A methionine on one of the helices of HPr, the bacterial phosphocarrier protein, offers a binder a long, flexible, nonpolar side chain to pack against. Around it lie other hydrophobic residues, several serines and some positively charged groups. HPr is the target here, and the binder is a 94-residue miniprotein.

Target sequence: MEKLTVTVKTKSGLHARPASMLVGTSKNFSSNITLQKHNKSANGKSIMSVLGIAAKNGDSIEIVAEGTDEAAAIQALKELFEEKLILE

Starting binder sequence: GIRTVDVNFPRLKSDAAVRRLAADVARVLRDNGAPEGEAEHLAGLLEDDIRAALRRDPNAGEEVQRIVRELLRAFLEDEYLPDGTEVEVIILLQ

Backbone model:
């Protein structure tokens, strides 16, 4: 099991495009991927689940990956949040 | 302003019907500004969610309608239509 905590830095939050990029990244891995924000959790491979977390600018999200490729999944999601989403 | 979009919503009795619904969602996205490959990608993500909903409850037609509405509103309002545009999704039952 691997975990990553990220802060949402997009001004409109984890809105439609960032959410779709997260789901697309998550689907590349066989690991189970869960996002957690306060009292909400989301399946990282479900676009409607991720949108439903309603993460806003400044929110902290914990991402949990569990599976044979969990380390690679966490690294890819780390790159997503630190590099790709800042361009949004 | 308000943008109204129509979605052809088949009876979800087969895998082919789910694919037709996803294809119609892709059409709506393309018609309202989504790039071709992006519309198909988003429709594929939606298709997976619809199949999961139907596995939980084969009679989940209302839940699927809600999923389609939420996705179309989220993407059309946030990404493809001018700021301040609100989207109304009309479900056309087949």
């Amino acid at each position: 099991m691997e975990k990553l905590t990220v802060t949402v830095k997009t001004k409109s939050g984890l809105h439609a495009r960032p959410a779709s990029m997260l789901v697309g990244t998550s689907k590349n891995f066989s690991s189970n991927i869960t996002l957690q924000k306060h009292n909400k959790s989301a399946n990282g491979k479900s676009i409607m689940s991720v949108l439903g977390i309603a993460a806003k600018n400044g929110d902290s999200i914990e991402i949990v990956a569990e599976g044979t490729d969990e380390a690679a999944a966490i690294q890819a999601l780390k790159e997503l949040f630190e590099e790709k989403l800042i361009l949004e | 302003g308000i943008r109204t979009v129509d979605v052809n919503f088949p009876r979800l009795k087969s895998d082919a019907a789910v694919r037709r619904l996803a294809a119609d969602v892709a059409r709506v996205l393309r018609d309202n500004g989504a790039p071709e490959g992006e519309a198909e990608h988003l429709a594929g993500l939606l298709e997976d969610d619809i199949r999961a909903a139907l596995r939980r409850d084969p009679n989940a037609g209302e839940e699927v309608q809600r999923i389609v509405r939420e996705l179309l509103r989220a993407f059309l309002e946030d990404e493809y239509l001018p700021d301040g545009t609100e989207v109304e999704v009309i479900i056309l039952l087949q």

Every structure and every verdict on binding below comes from computation, not from experiment.

The starting binder meets HPr with its second and third helices. That methionine, target Met48, is surrounded by binder Asp49, Ile67, Glu70 and Leu71. Binder Leu45 and Phe75 rest against target Ser20 and Ile47, while binder Glu38 and Glu79 form salt bridges with target Arg17, and binder Asp48 with target Lys27. Each step makes substitutions in the binder and is compared with the reference, the best design up to that point.

Step 1 combines D49M and E70V, and is predicted to weaken binding greatly. In the reference, binder Asp49 hydrogen-bonds to target Ser46 and to the backbone of Ile47 and Met48, while binder Glu70 lies against Met48. The variant cannot be placed reliably on HPr. Methionine cannot reproduce a carboxylate's hydrogen bonds, which is a plausible cause, although the valine may contribute.

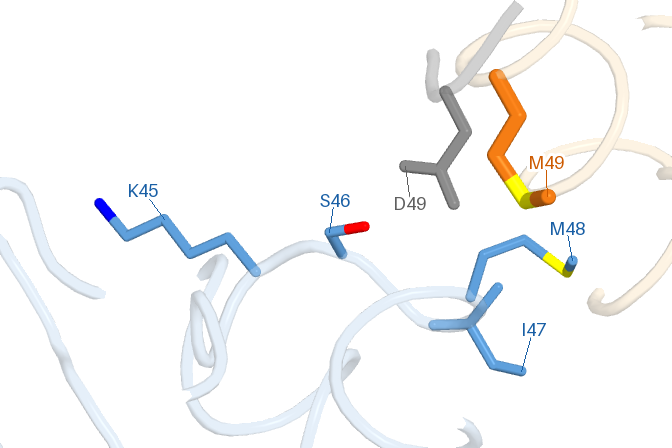
D49M is shown with the old side chain in gray, the new one in orange, and target Lys45, Ser46, Ile47 and Met48 in blue. Here and below, any dashes link polar atoms that lie close in one sampled model; the discussion ignores those that don't recur across predictions.

Step 2, L45H with A74W, leaves predicted binding about the same. Binder His45 keeps the leucine's contacts with target Val23, Lys27 and Ile47, loses Ser20, and adds a hydrogen bond to Lys27. Binder Trp74 packs against target Met48 and Leu51, where alanine only grazed Ala16 and Leu51. Elsewhere, binder Leu71 parts from target Ile47, and binder Glu79 loses its hydrogen bond to the target's Arg17 backbone. Gains and losses may cancel, and neither substitution is kept.

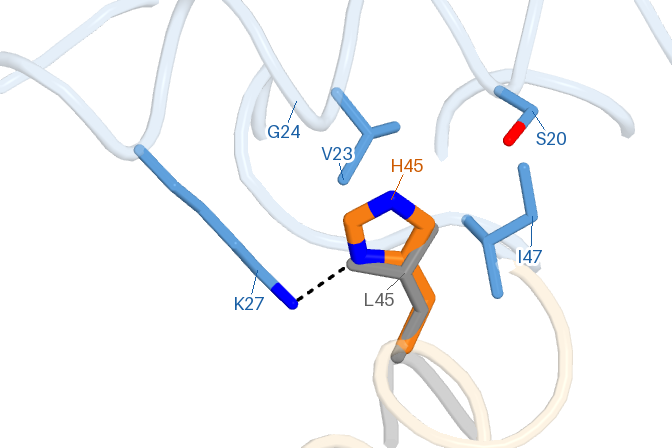
L45H is shown beside target Ser20, Val23, Gly24, Lys27 and Ile47.

In step 3, D49Y and Y80D give a variant expected to be a much weaker binder. No dependable bound arrangement emerges. Binder Tyr80 only brushes target Arg17 in the reference, so suspicion falls mainly on position 49, where a bulky ring replaces a compact hydrogen-bond acceptor. The pairing leaves this unproven.

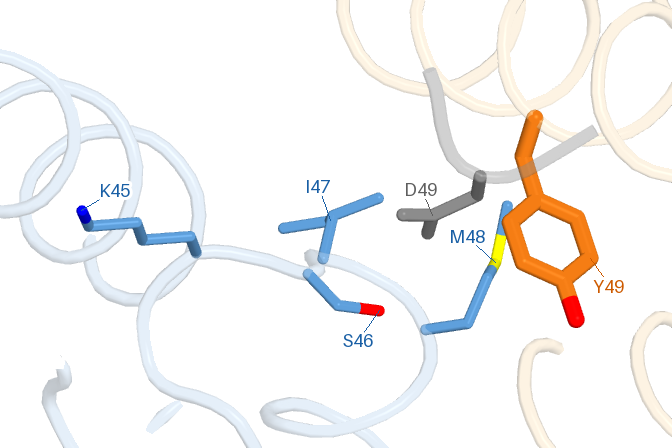
D49Y appears with target Lys45, Ser46, Ile47 and Met48.

Step 4 introduces E38M and D48H, which are predicted to weaken binding sharply. Both remove an acidic partner for a basic target residue: Glu38 for Arg17, and Asp48 for Lys27. The variant has no convincing placement even with binder Asp49 intact, which suggests that one or both salt bridges help to position the second helix.

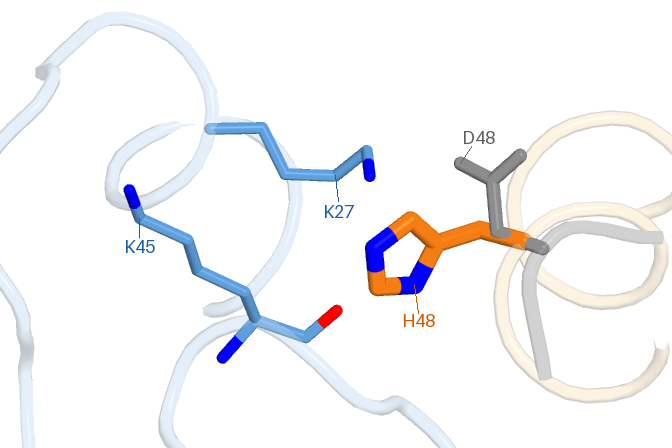
D48H is drawn near target Lys27 and Lys45.

Step 5 makes E70D alone, with no appreciable change in predicted binding. The shorter aspartate still lies against target Met48, so this contact apparently does not need the full length of glutamate. The reference retains Glu70.

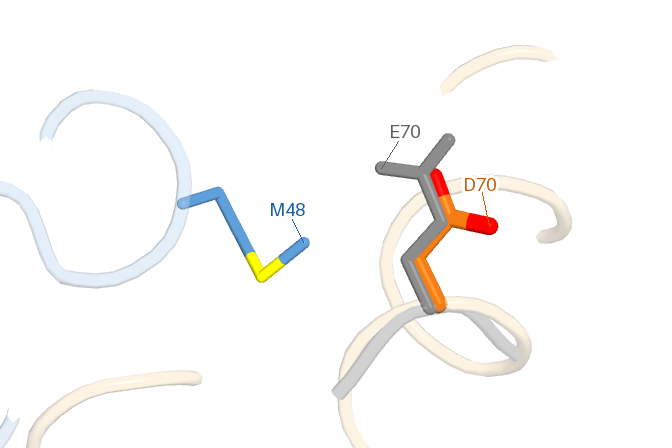
E70D is shown next to target Met48.

With D49S and L71V, the step 6 variant is expected to be a far weaker binder. Its position on the target is uncertain, so any explanation rests on the old contacts. Serine can hydrogen-bond but lacks aspartate's charge and reach, and valine may fall short of target Ile47 and Met48, which binder Leu71 touches. Either loss could be responsible.

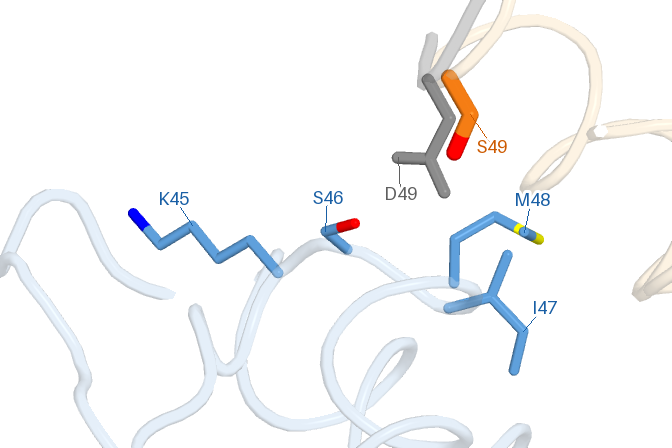
D49S is viewed with target Lys45, Ser46, Ile47 and Met48.

Step 7 makes the single substitution A74I and is predicted to strengthen binding greatly. Alanine at this position on the third helix scarcely reaches the target, whereas isoleucine packs against target His15 and Ala16. Binder Leu46 also meets target Met48, although binder Phe75 loses touch with target Ile47. The larger hydrophobic side chain probably fills space that alanine leaves empty. Size alone may not suffice, since tryptophan brought no net gain when paired with L45H. This variant becomes the reference.

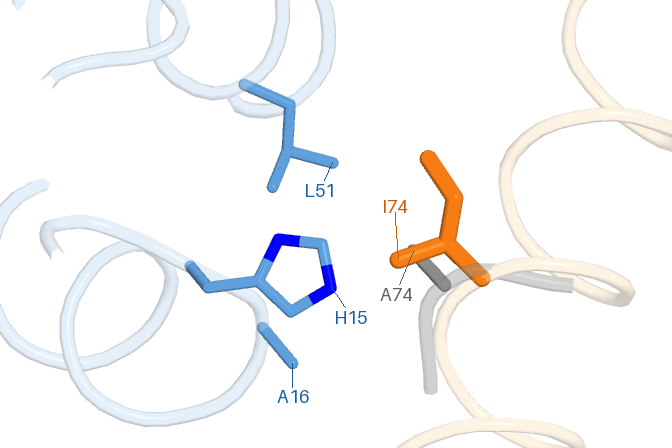
A74I is shown among target His15, Ala16 and Leu51.

In step 8, D83P is predicted to leave binding essentially unchanged. Position 83 lies in a binder loop, and neither residue makes lasting contact with HPr. Binder Glu79 picks up packing against target Arg17, with no evident benefit, and the proline is not carried forward.

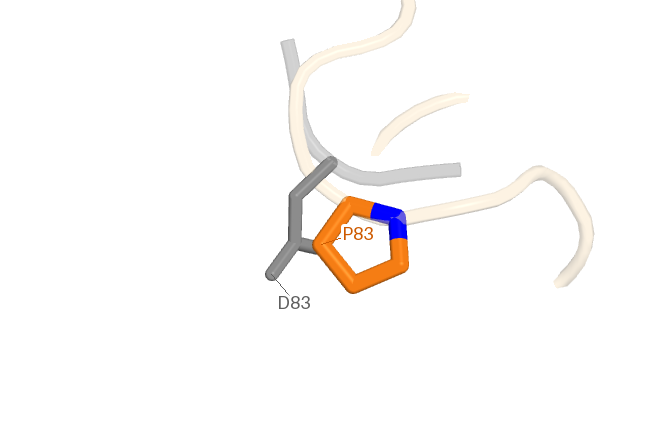
D83P is shown with no target residue close enough to draw.

Step 9 pairs P35A with H41F, and the result is expected to be a stronger binder. On the second helix, His41 only skims target Ser20 and Gly24, but Phe41 rests against both. Glycine has no side chain, so it leaves an open patch of helix that can suit a flat, nonpolar ring. Binder Glu79 gains packing with target Arg17, while binder Leu46 loses it with target Met48. Loop position 35 makes no stable target contact, so phenylalanine is the likelier contributor, though it is not tested alone. Both substitutions enter the reference.

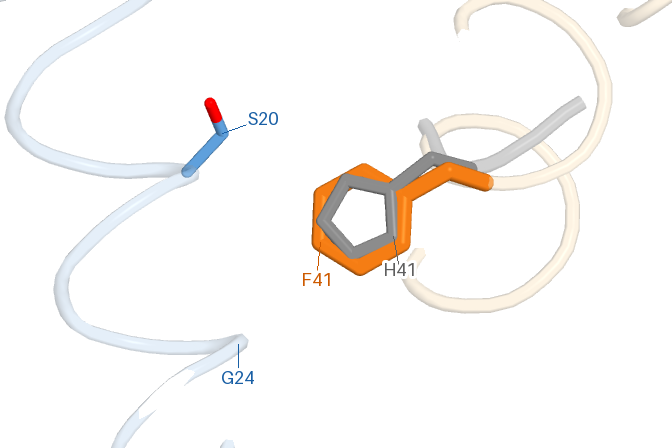
H41F appears beside target Ser20 and Gly24.

Step 10, D48W together with D49W, is predicted to weaken binding severely. Large indole rings replace the carboxylates that engage target Lys27 and the stretch from Ser46 to Met48, and no trustworthy complex results. Lost polar interactions and crowding are both reasonable explanations.

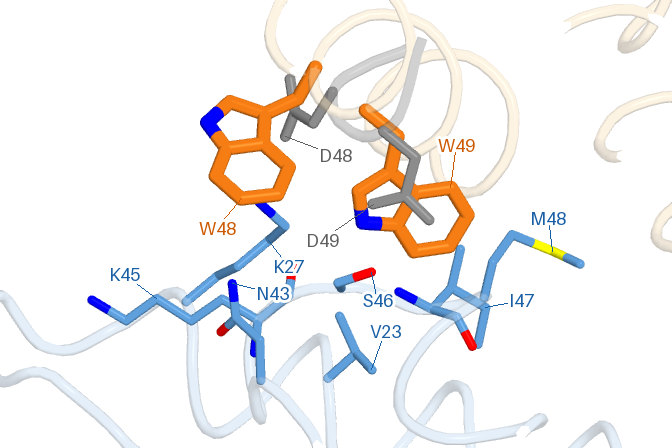
D48W and D49W are laid onto the earlier design's pose, with target Val23, Lys27, Asn43 and Lys45 through Met48.

Step 11 makes I74K, and this variant is expected to be a weaker binder. In the current reference, binder Ile74 touches target Ala16 and Leu51, whereas lysine keeps only Leu51. A flexible chain with a charged tip seems less suited to this nonpolar patch than a branched hydrocarbon. Ile74 stays.

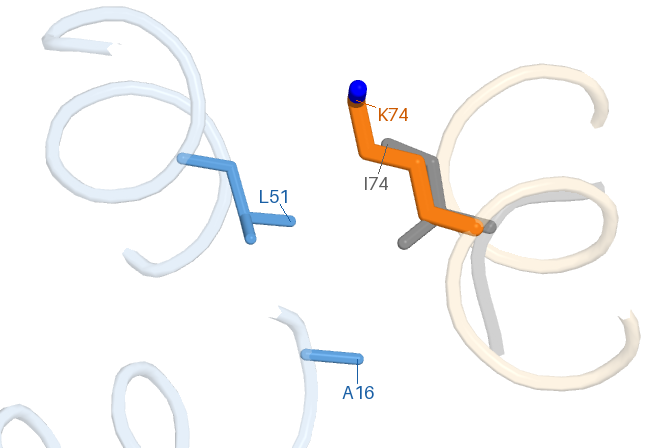
I74K is drawn with target Ala16 and Leu51.

For L93F in step 12, predicted binding is much as before. The position lies on the binder's second strand, where neither leucine nor phenylalanine engages HPr. The added hydrophobic bulk presumably has no target surface to cover, and the substitution is set aside.

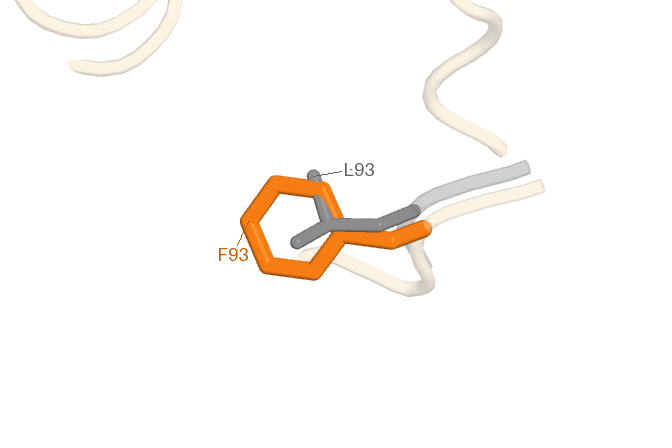
L93F is shown without target residues, as none is near enough.

Step 13 converts acids to amides with D49N and E70Q, and is predicted to weaken binding greatly. Binder Asn49 still hydrogen-bonds to target Ser46 and touches Met48, but the bonds to the backbone of Ile47 and Met48 disappear, as does the packing against Ser46. Binder Gln70 keeps its contact with target Met48, while binder Leu71 loses target Ile47.

Asparagine is nearly the same size as aspartate, so the comparison points to chemistry more than bulk. Backbone NH groups at the start of a helix, where target Ile47 and Met48 sit, are good partners for a negative carboxylate, and a neutral amide is probably a poor replacement. A contribution from Gln70 cannot be excluded.

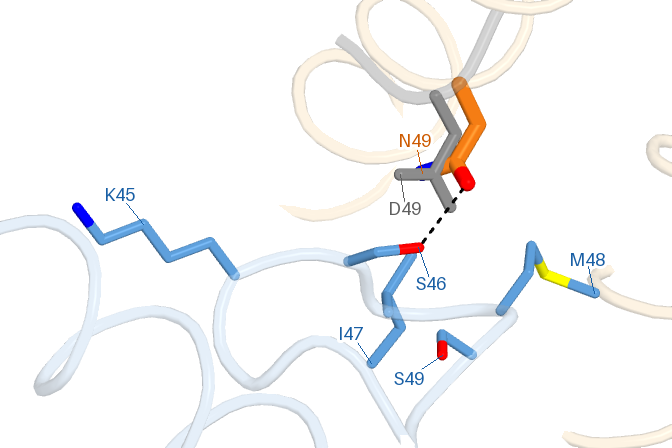
D49N is shown with target Lys45, Ser46, Ile47, Met48 and Ser49.

In step 14, E36R and I67M are predicted to strengthen binding. Binder Met67 packs against target Met48, as isoleucine did, and binder Leu46 regains its contact with the same residue. An unbranched side chain may allow a closer fit around the target methionine. Position 36 has no persistent target contact before or after, but its charge reversal could act indirectly, and the contacts do not settle which substitution matters. Both are carried into the reference.

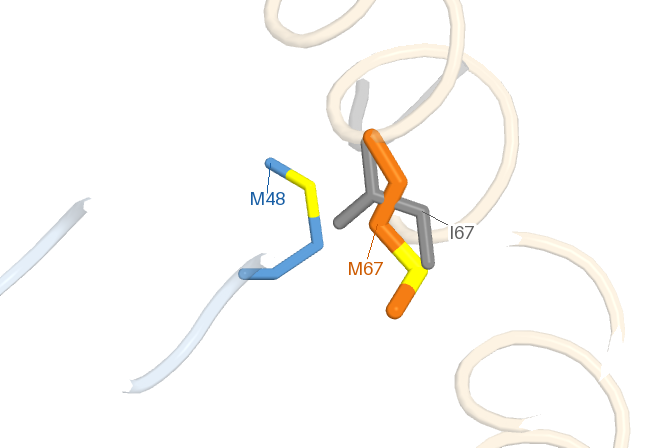
I67M appears next to target Met48.

Step 15 combines E38I and F41M to give what is expected to be a weaker binder. Ile38 cannot form the salt bridge to target Arg17, and Met41 only grazes target Ser20, where phenylalanine covered Ser20 and Gly24. Binder Glu79 also loses packing against Arg17. A new contact between binder Asp78 and target His15 apparently fails to compensate. The costs of the two substitutions cannot be separated, and neither is kept.

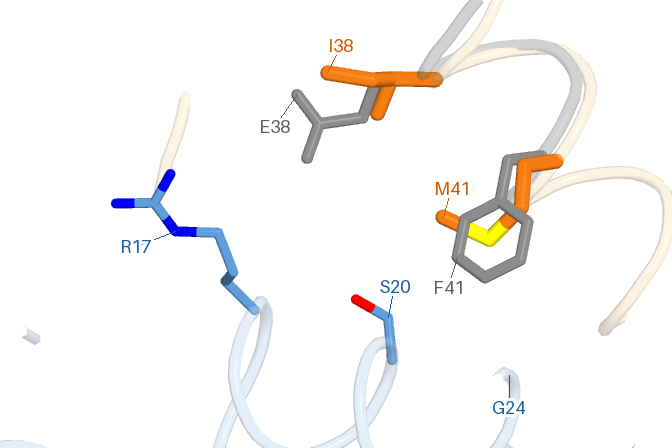
E38I and F41M are shown with target Arg17, Ser20 and Gly24.

With D6E and A16G, step 16 is predicted to make little difference to binding. These positions lie on the binder's first strand and first helix, and neither holds a contact with HPr in either design, which probably explains the indifference. The reference is unchanged.

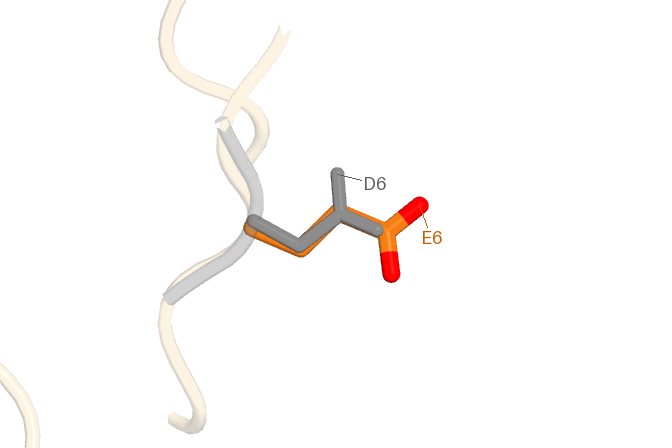
D6E is drawn with no target residue in range.

Step 17 introduces L45I and D49W, and the variant is expected to be a much weaker binder. It has no well-defined position on HPr. Isoleucine branches closer to the backbone than leucine and may disturb packing against target Ser20, Val23, Lys27 and Ile47. However, the loss of binder Asp49, shared with earlier variants that fared similarly, could be explanation enough.

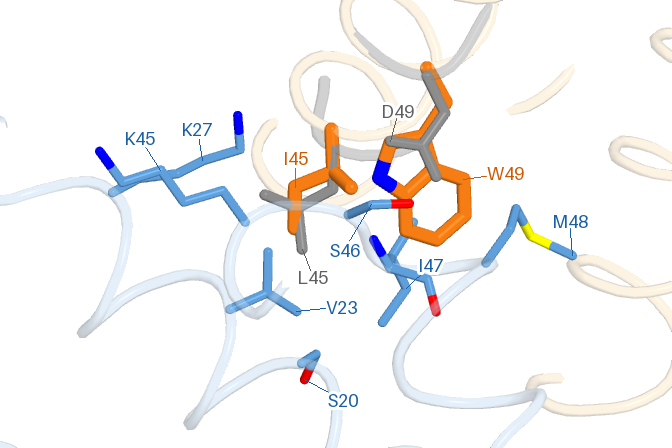
L45I and D49W are laid onto the earlier design's pose, with target Ser20, Val23, Lys27 and Lys45 through Met48.

In step 18, D49H on its own is predicted to weaken binding greatly. The variant cannot be placed with any certainty. Histidine can form hydrogen bonds, but its larger, usually neutral ring probably cannot engage target Ser46 and the adjacent backbone as aspartate does. With no accompanying substitution, this outcome can be assigned to position 49.

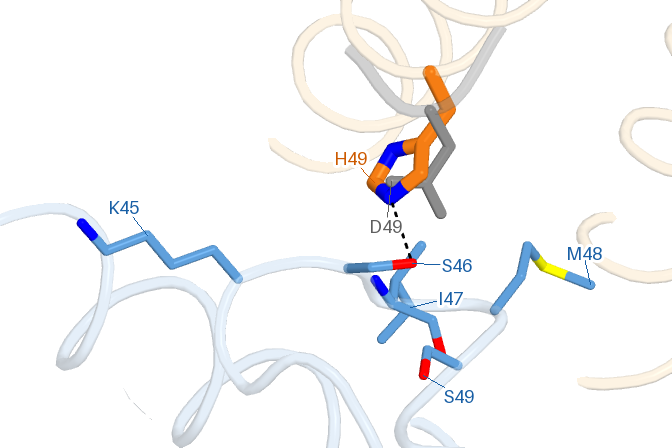
D49H is viewed with target Lys45, Ser46, Ile47, Met48 and Ser49.

The best design overall is the reference from step 14. It carries P35A, E36R, H41F, I67M and A74I, has a confidently modelled interface, and is expected to be a much stronger binder than the starting design.

Final binder sequence: GIRTVDVNFPRLKSDAAVRRLAADVARVLRDNGAARGEAEFLAGLLEDDIRAALRRDPNAGEEVQRMVRELLRIFLEDEYLPDGTEVEVIILLQ

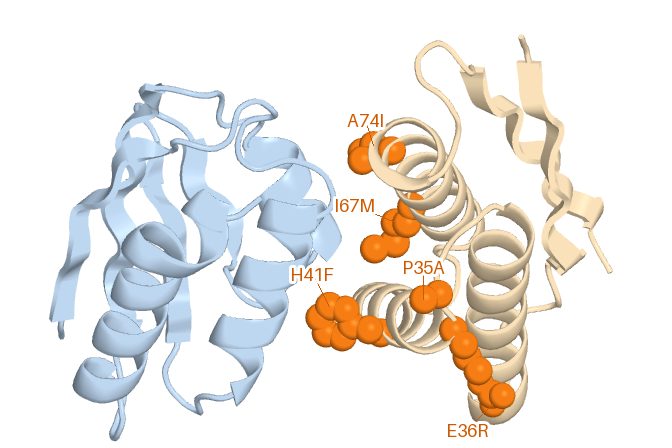
The whole final complex shows the target in pale blue and the binder in pale orange, with side chains that differ from the start as orange spheres.

Against this face of HPr, the predictions favor above all an aspartate at binder position 49, hydrogen-bonded to target Ser46 and the backbone of Ile47 and Met48. Every variant lacking it is expected to be a far weaker binder, whether the replacement is small, bulky or similar in shape, although only histidine is tested alone.

Around this anchor, they favor well-fitted nonpolar side chains. Binder Leu46, Met67 and Leu71 gather around target Met48, together with position 70, where glutamate and aspartate serve about equally. Binder Ile74, the clearest single gain, covers target His15, Ala16 and Leu51. Binder Phe41 lays its ring over target Ser20 and Gly24, and binder Leu45 and Phe75 extend the packing nearby.

The favored design also meets the target's basic groups with acids: binder Glu38 and Glu79 at target Arg17, binder Asp48 at target Lys27, and binder Asp78 hydrogen-bonded to target His15. The evidence for these is less direct, resting on paired substitutions or modelled contacts alone. The predictions argue against replacing Asp49, stripping away the salt bridges or placing lysine at position 74, and they show little return from substitutions made solely outside the interface.